# Binder design review: pyruvate formate-lyase 1-activating enzyme

An arginine stood out on the helical face of this target, hydrogen-bonding to both a side chain and the backbone of the starting 63-residue minibinder. The target was pyruvate formate-lyase 1-activating enzyme from Chloroflexota, possibly a single domain of it. All structures and changes in binding described here were computed, and none was measured at the bench.

Target sequence: MELLREIERDTPFYDTSGGGVTFSGGEPLLQAEFLAAALRACREWEIHTVVDTCGYAPWEAFEGLRRDVQLFLYDLKLLDDDRHVRYTGVSNALILRNLRILSERGARIIVRVPLIPGVNDDVESLQQLGAFMASLPQRHPVELLRYHDIAGAKYAALGREYLLAGVPVPAPEALEAVCRTLEACGIEVRLPQ

Starting binder: MEKLIVDLLAYVEDGEKLLKITFHNEDGNRLKTEIVPSKVPNAVNAYDVDSEEELEEILKEYI

Predicted starting complex, target first:
Amino acid sequence: MELLREIERDTPFYDTSGGGVTFSGGEPLLQAEFLAAALRACREWEIHTVVDTCGYAPWEAFEGLRRDVQLFLYDLKLLDDDRHVRYTGVSNALILRNLRILSERGARIIVRVPLIPGVNDDVESLQQLGAFMASLPQRHPVELLRYHDIAGAKYAALGREYLLAGVPVPAPEALEAVCRTLEACGIEVRLPQ
Amino acid sequence: MEKLIVDLLAYVEDGEKLLKITFHNEDGNRLKTEIVPSKVPNAVNAYDVDSEEELEEILKEYI
């Protein structure tokens, strides 16, 4: 029973709307074989497929399924590796490298950035994000997310140690300033809805 | 040389341009970090690196 609940906890979550399927939840690439089979089934039925990932997986997991994914929603938090380890517990090296390879392979990607006040909303952090995005072989849009818009499940393990429960939602003026900073780096920025 | 993932972060601290070079194994586990003078003030990249020659070529833009 407990093992089955652990498996169910890690099973990719999907949502069907607007004629497509989005695979999300915790990290869908943790169940790469299941995800690959589900994506193949969607392709046979001509269903538009989206994968929501943090990118922390071996490249082989991406390689095994990327051709059946029509859109990657790819989360980035911090570009400084030391800070990424401090706030999330893991290095961003796989995350950054996998995003570069996906871009090189022609994947359609929207990069999603949760804005966490006091963590990644300063000018230096935004300029690091912009520099990385500009270095990719394709131009990808960046969608900003408000911290509270991200369901707690995805960040519960990471946020418990390093995110304050009282972290405020960014004011609209702060979001516009972030948007201008990233646009100055040549990035198409999408504001949260 | 074993295959590595090399993370590069160029930044400015106290008026000095620095490059933080972080080496990771293929599994993404950090092996070591070095900080050296940089000729650029702002850059972020991550590369697969298979040889010392490839590393030197990549670093020419930064050091």

That arginine, the target's Arg100, met binder Asn45 and Ala46 on strand 4. Elsewhere, binder Lys20 and Arg30 formed salt bridges within the target's acidic run of Asp80, Asp81 and Asp82. A script chose the swaps, making each variant from the current lead.

## I5F and N42L

Consider I5F with N42L: predicted affinity was sharply lowered relative to the starting design. Binder Ile5, on strand 1, had rested against the target's Ala93 and Arg97, while loop residue Asn42 only grazed Gln127, Gln128 and Ala131. The variant had no reliable pose, and this result alone could not separate the swaps.

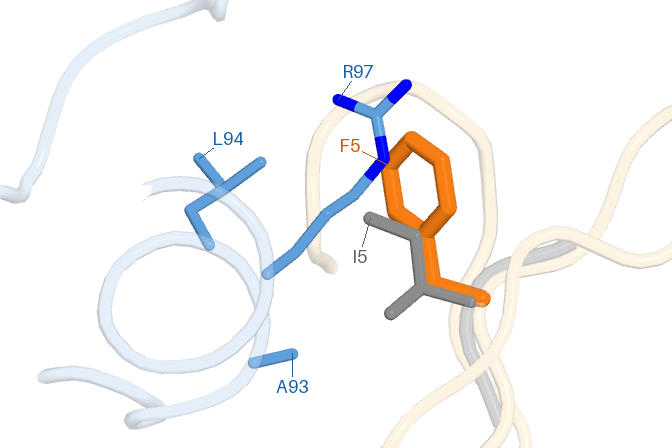
I5F beside target Ala93, Leu94 and Arg97, with the old side chain gray, the new one orange and the target's residues blue. These views use one predicted model apiece and draw its polar contacts as dashes; the text counts only contacts that most of the models share.

## N42L

N42L alone likely favored complex formation, and it became the current lead. Leucine settled against the target's Gln127, Gln128 and Ala131, and binder Ala46 gained contact with Arg97. A nonpolar side chain probably suited the alanine methyl and the glutamines' carbon stems. This also implicated I5F in the previous loss, perhaps because its rigid ring did not fit.

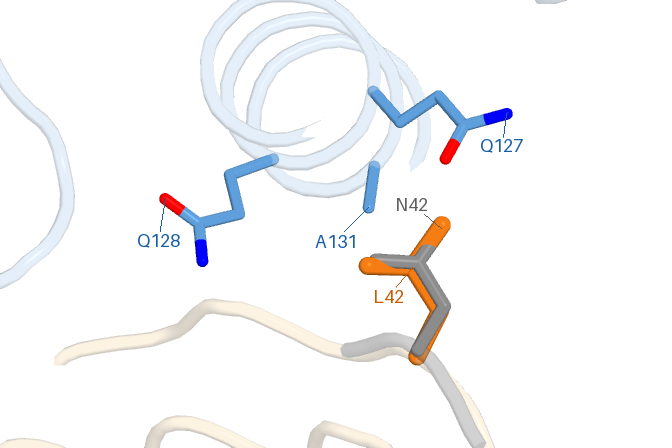
N42L with target Gln127, Gln128 and Ala131.

## L9H and R30Q

L9H with R30Q was a probable impairment, and a large one. Binder Leu9, on strand 1, had lain against the target's Asp80 and Gln128, and loop residue Arg30 had paired with Asp81 and Asp82. No dependable pose emerged. Either a more polar side chain at 9 or the lost charge at 30 could have been responsible.

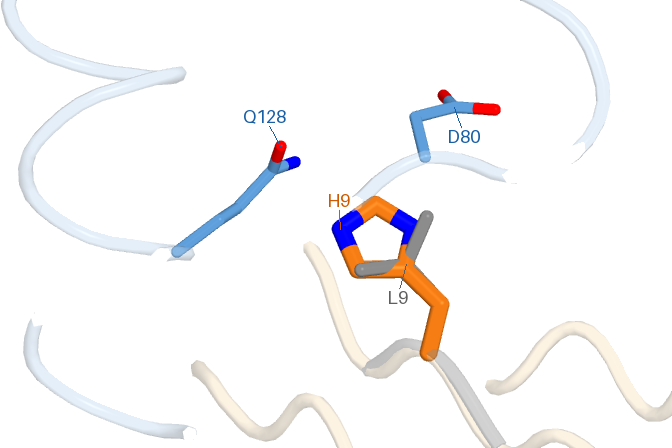
L9H overlaid on the earlier design's pose, near target Asp80 and Gln128.

## K20A and H24Y

Under K20A and H24Y, predicted affinity moved steeply downward. On binder strand 2, Lys20 had formed salt bridges with the target's Asp80 and Asp82, while His24 hydrogen-bonded to Asp81 and Ser91 and leaned on Ala93. Alanine cannot replace that charge, and tyrosine places its polar group farther out than histidine. Either might explain why the variant could not be placed with confidence.

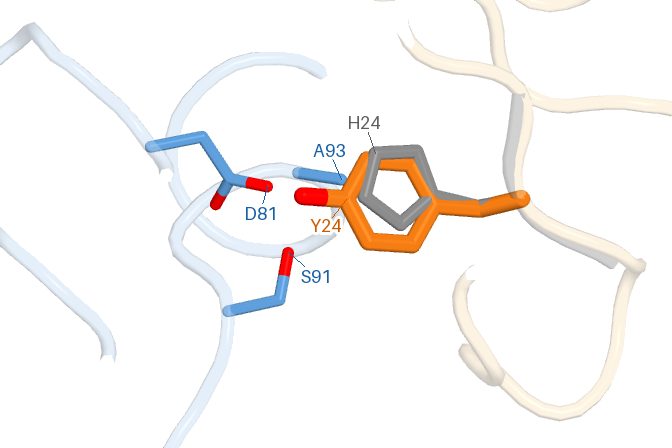
H24Y overlaid on the earlier design's pose, near target Asp81, Ser91 and Ala93.

## D27E and A46V

For D27E with A46V, the computed verdict was favorable, and both were carried forward. Binder loop position 27 only brushed the target's Leu94, before and after. At 46, valine kept alanine's packing against Leu96 and Arg97 and its backbone hydrogen bond to Arg100, while binder Ile5 lost contact with Ala93. Valine suits strands and offers more nonpolar surface, but neither swap was tested alone, and the contacts showed no clear source for the gain.

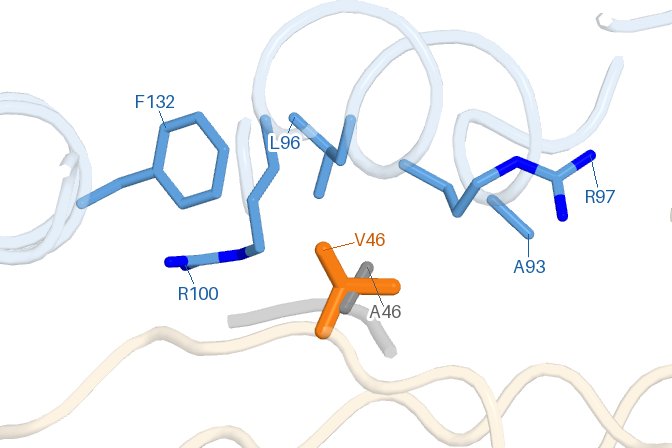
A46V among target Ala93, Leu96, Arg97, Arg100 and Phe132.

## I5R and D7S

The I5R and D7S variant was predicted to bind much worse, with no credible pose. On binder strand 1, Ile5 had packed against the target's Arg97, and Asp7 had sat near the like-charged Asp81. Serine should have eased that repulsion, whereas arginine brought a positive charge toward Arg97. I5R was thus the more plausible cause, though it was not isolated.

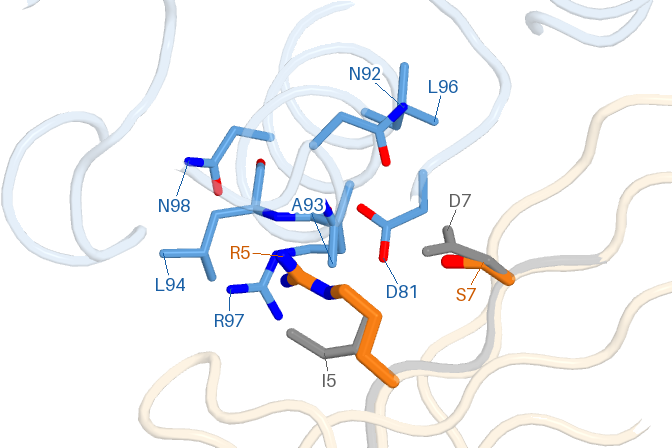
I5R and D7S overlaid on the earlier design's pose, near target Asp81, Ala93, Leu94 and Arg97.

## T22Q

Consider T22Q: expected affinity was raised, making this the current lead. Binder Thr22, on strand 2, had scarcely reached the target's Asp81. The longer glutamine hydrogen-bonded to Asp82, which suggested that the acidic run rewarded a donor able to span the gap.

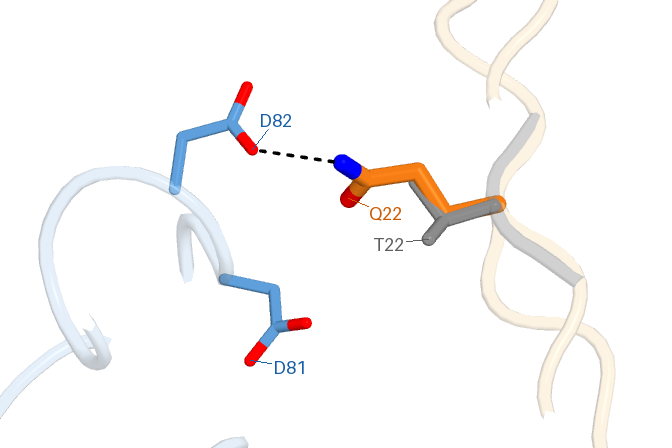
T22Q with target Asp81 and Asp82.

## L4Q and R30Y

L4Q with R30Y likely disfavored complex formation strongly, and the pose became uncertain. Binder Leu4, on strand 1, had no persistent target contact, though a polar replacement might have disturbed the fold. Tyrosine could not reproduce binder Arg30's salt bridges to the target's Asp81 and Asp82. Both variants that removed this arginine had fared badly, hinting that its charge mattered, but each carried another swap.

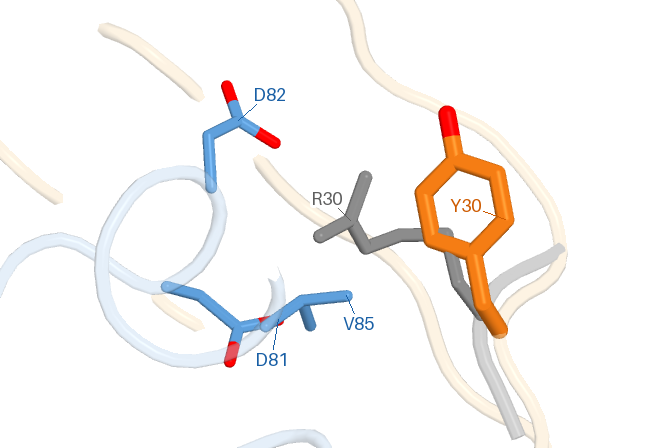
R30Y overlaid on the earlier design's pose, near target Asp81, Asp82 and Val85.

## I5L

I5L was a probable impairment. Binder Ile5 had packed against the target's Arg97, and leucine reached Ala93 and Leu94 as well, so the contacts did not explain the loss. Isoleucine's particular shape may have suited this strand position better.

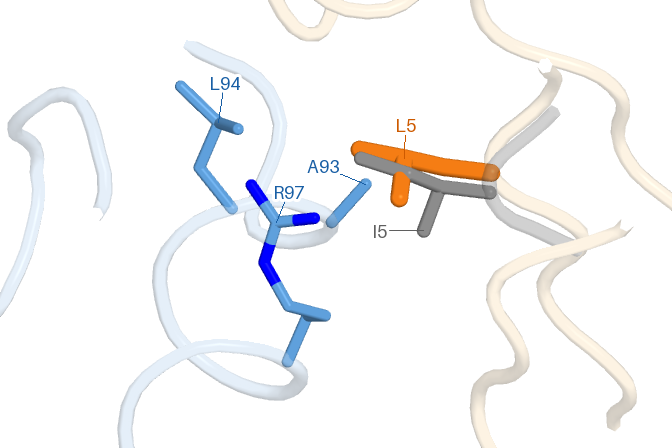
I5L with target Ala93, Leu94 and Arg97.

## N45E

Under N45E, modelled affinity moved far downward. Binder Asn45's hydrogen bond to the target's Arg100 became a salt bridge, which would normally look attractive. The longer, charged glutamate may have been costly to strip of water, or may have strained the neighboring backbone bond to the same arginine.

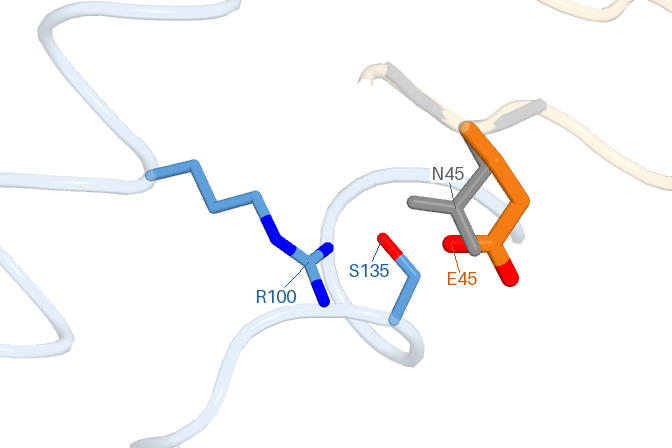
N45E with target Arg100 and Ser135.

## D7T and E56K

Looking at D7T with E56K, the predicted verdict was favorable, and both joined the current lead. Threonine removed binder Asp7's negative charge from beside the target's Asp81 and packed against Ala93. Position 56, on the binder's helix, made no lasting target contact in either form. Relief of repulsion was a reasonable explanation, but E56K also shifted the overall charge, so credit could not be assigned.

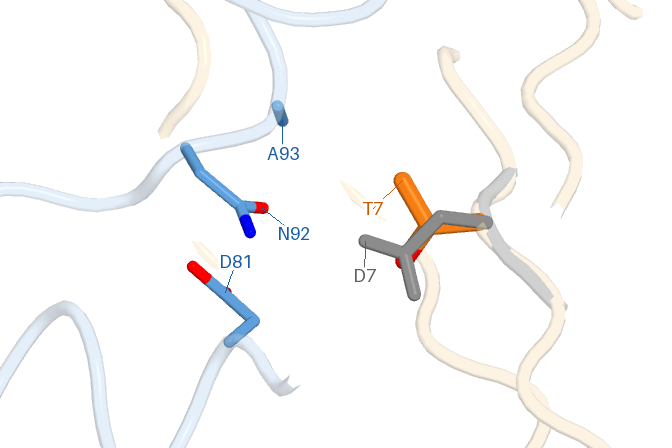
D7T with target Asp81, Asn92 and Ala93.

## I5V and A43R

The I5V and A43R variant was predicted to bind worse. Valine at binder position 5 kept contact with the target's Arg97 and added Ala93, and binder His24 gained a hydrogen bond to Ser91. On strand 4, arginine lost Ala43's faint contact with the target's Ala131 and found no stable partner. These changes did not clearly account for the decline.

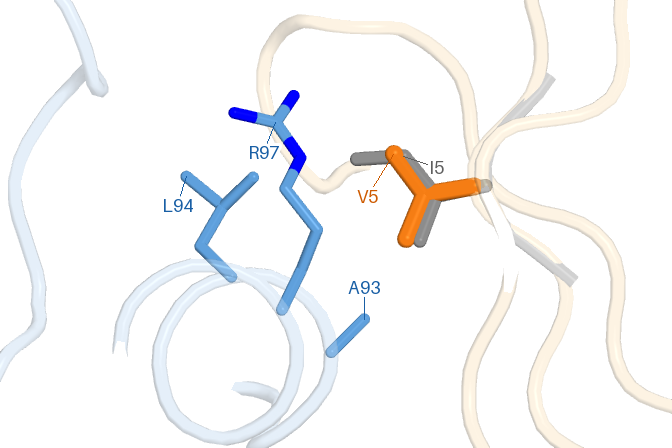
I5V with target Ala93, Leu94 and Arg97.

## G28A

Consider G28A: computed affinity was lowered. Binder Gly28, in a loop, had skimmed the target's Ser91, Ala93 and Leu94, whereas alanine packed against Leu94. The loop may have needed a backbone conformation that glycine adopts more easily, or the methyl may have crowded the approach.

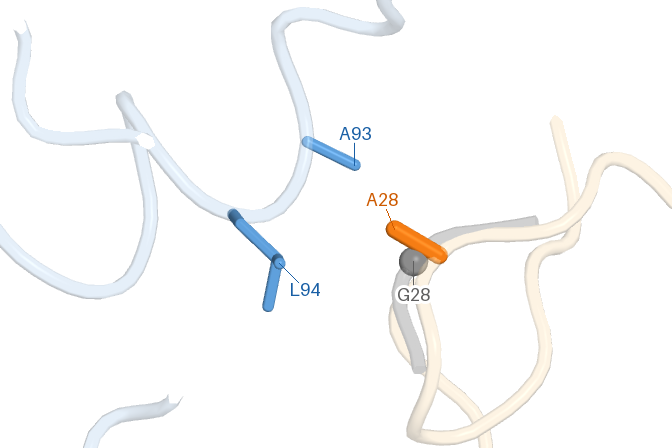
G28A with target Ala93 and Leu94.

## A43M and D48S

A43M with D48S likely disfavored complex formation. On binder strand 4, Asp48 had both packed against and formed a salt bridge with the target's Arg97, which serine hardly reached. Methionine lost Ala43's light contact with Ala131. Binder Ile5 gained contact with Ala93 and His24 a hydrogen bond to Ser91, evidently without compensating. The missing salt bridge was a plausible cause, although both variants that enlarged Ala43 had lost ground.

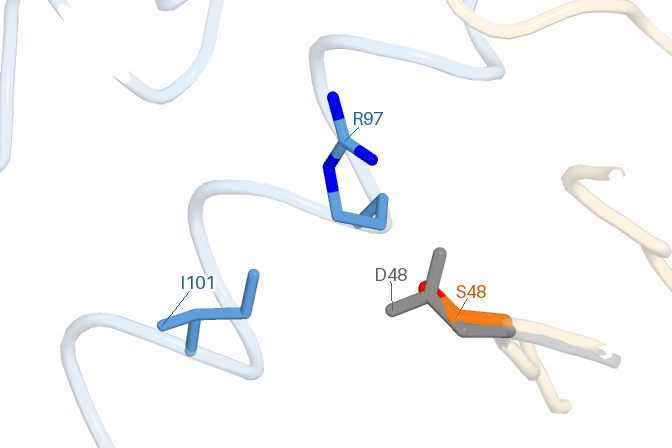
D48S with target Arg97 and Ile101.

## E26D

E26D was a probable wash and was not kept. Either acid at this binder loop position lay at the fringe of the target's Leu94 and Arg97, so shortening it presumably changed little.

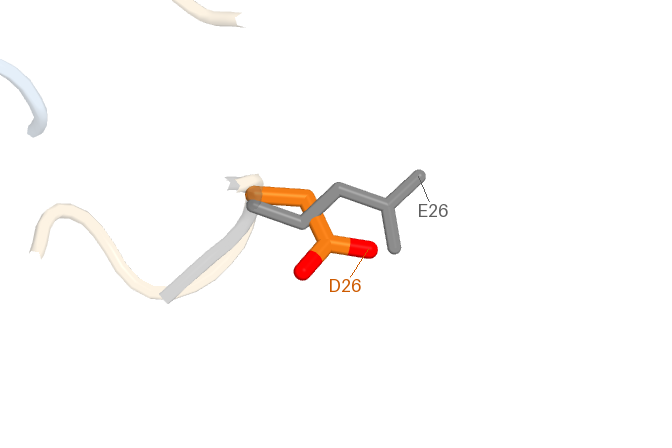
E26D, with no target residue close enough to be drawn.

## The resulting design

The best design combined D7T, T22Q, D27E, N42L, A46V and E56K. It was predicted to bind far better than the start, with a confidently modelled interface.

Final binder: MEKLIVTLLAYVEDGEKLLKIQFHNEEGNRLKTEIVPSKVPLAVNVYDVDSEEELKEILKEYI

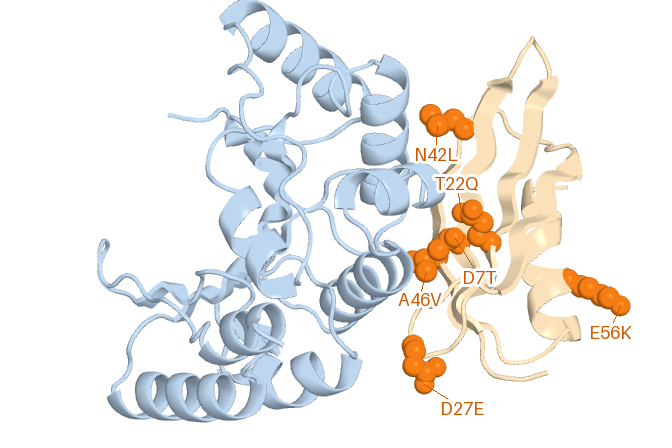
The whole final complex, with the target pale blue, the binder pale orange and side chains that differ from the start as orange spheres.

## What this target wants

At the target's Asp80 to Asp82, the predictions favored positive charges and hydrogen-bond donors: binder Lys20, Arg30, Gln22 and His24. Neutral Thr7 appeared preferable to an acid. Only Gln22 among these was tested alone.

On the adjoining surface, the favored design used aliphatic side chains. Binder Leu42 covered the target's Gln127, Gln128 and Ala131, and Leu9 met Asp80 and Gln128. Val44, never varied, lay against Leu79, Gln128 and Phe132, and Val46 against Leu96, Arg97, Arg100 and Phe132.

The target's arginines called for different partners. Arg97 was served by binder Ile5 and acidic Asp48. At Arg100, the predictions favored neutral Asn45, which also bonded to Ser135 in the final model, alongside the backbone bond from position 46.

The predictions argued against glutamate at binder position 45, replacing Ile5 or Gly28 and, less certainly, removing the salt bridges or enlarging Ala43. Added packing or a new salt bridge did not by itself guarantee better predicted binding.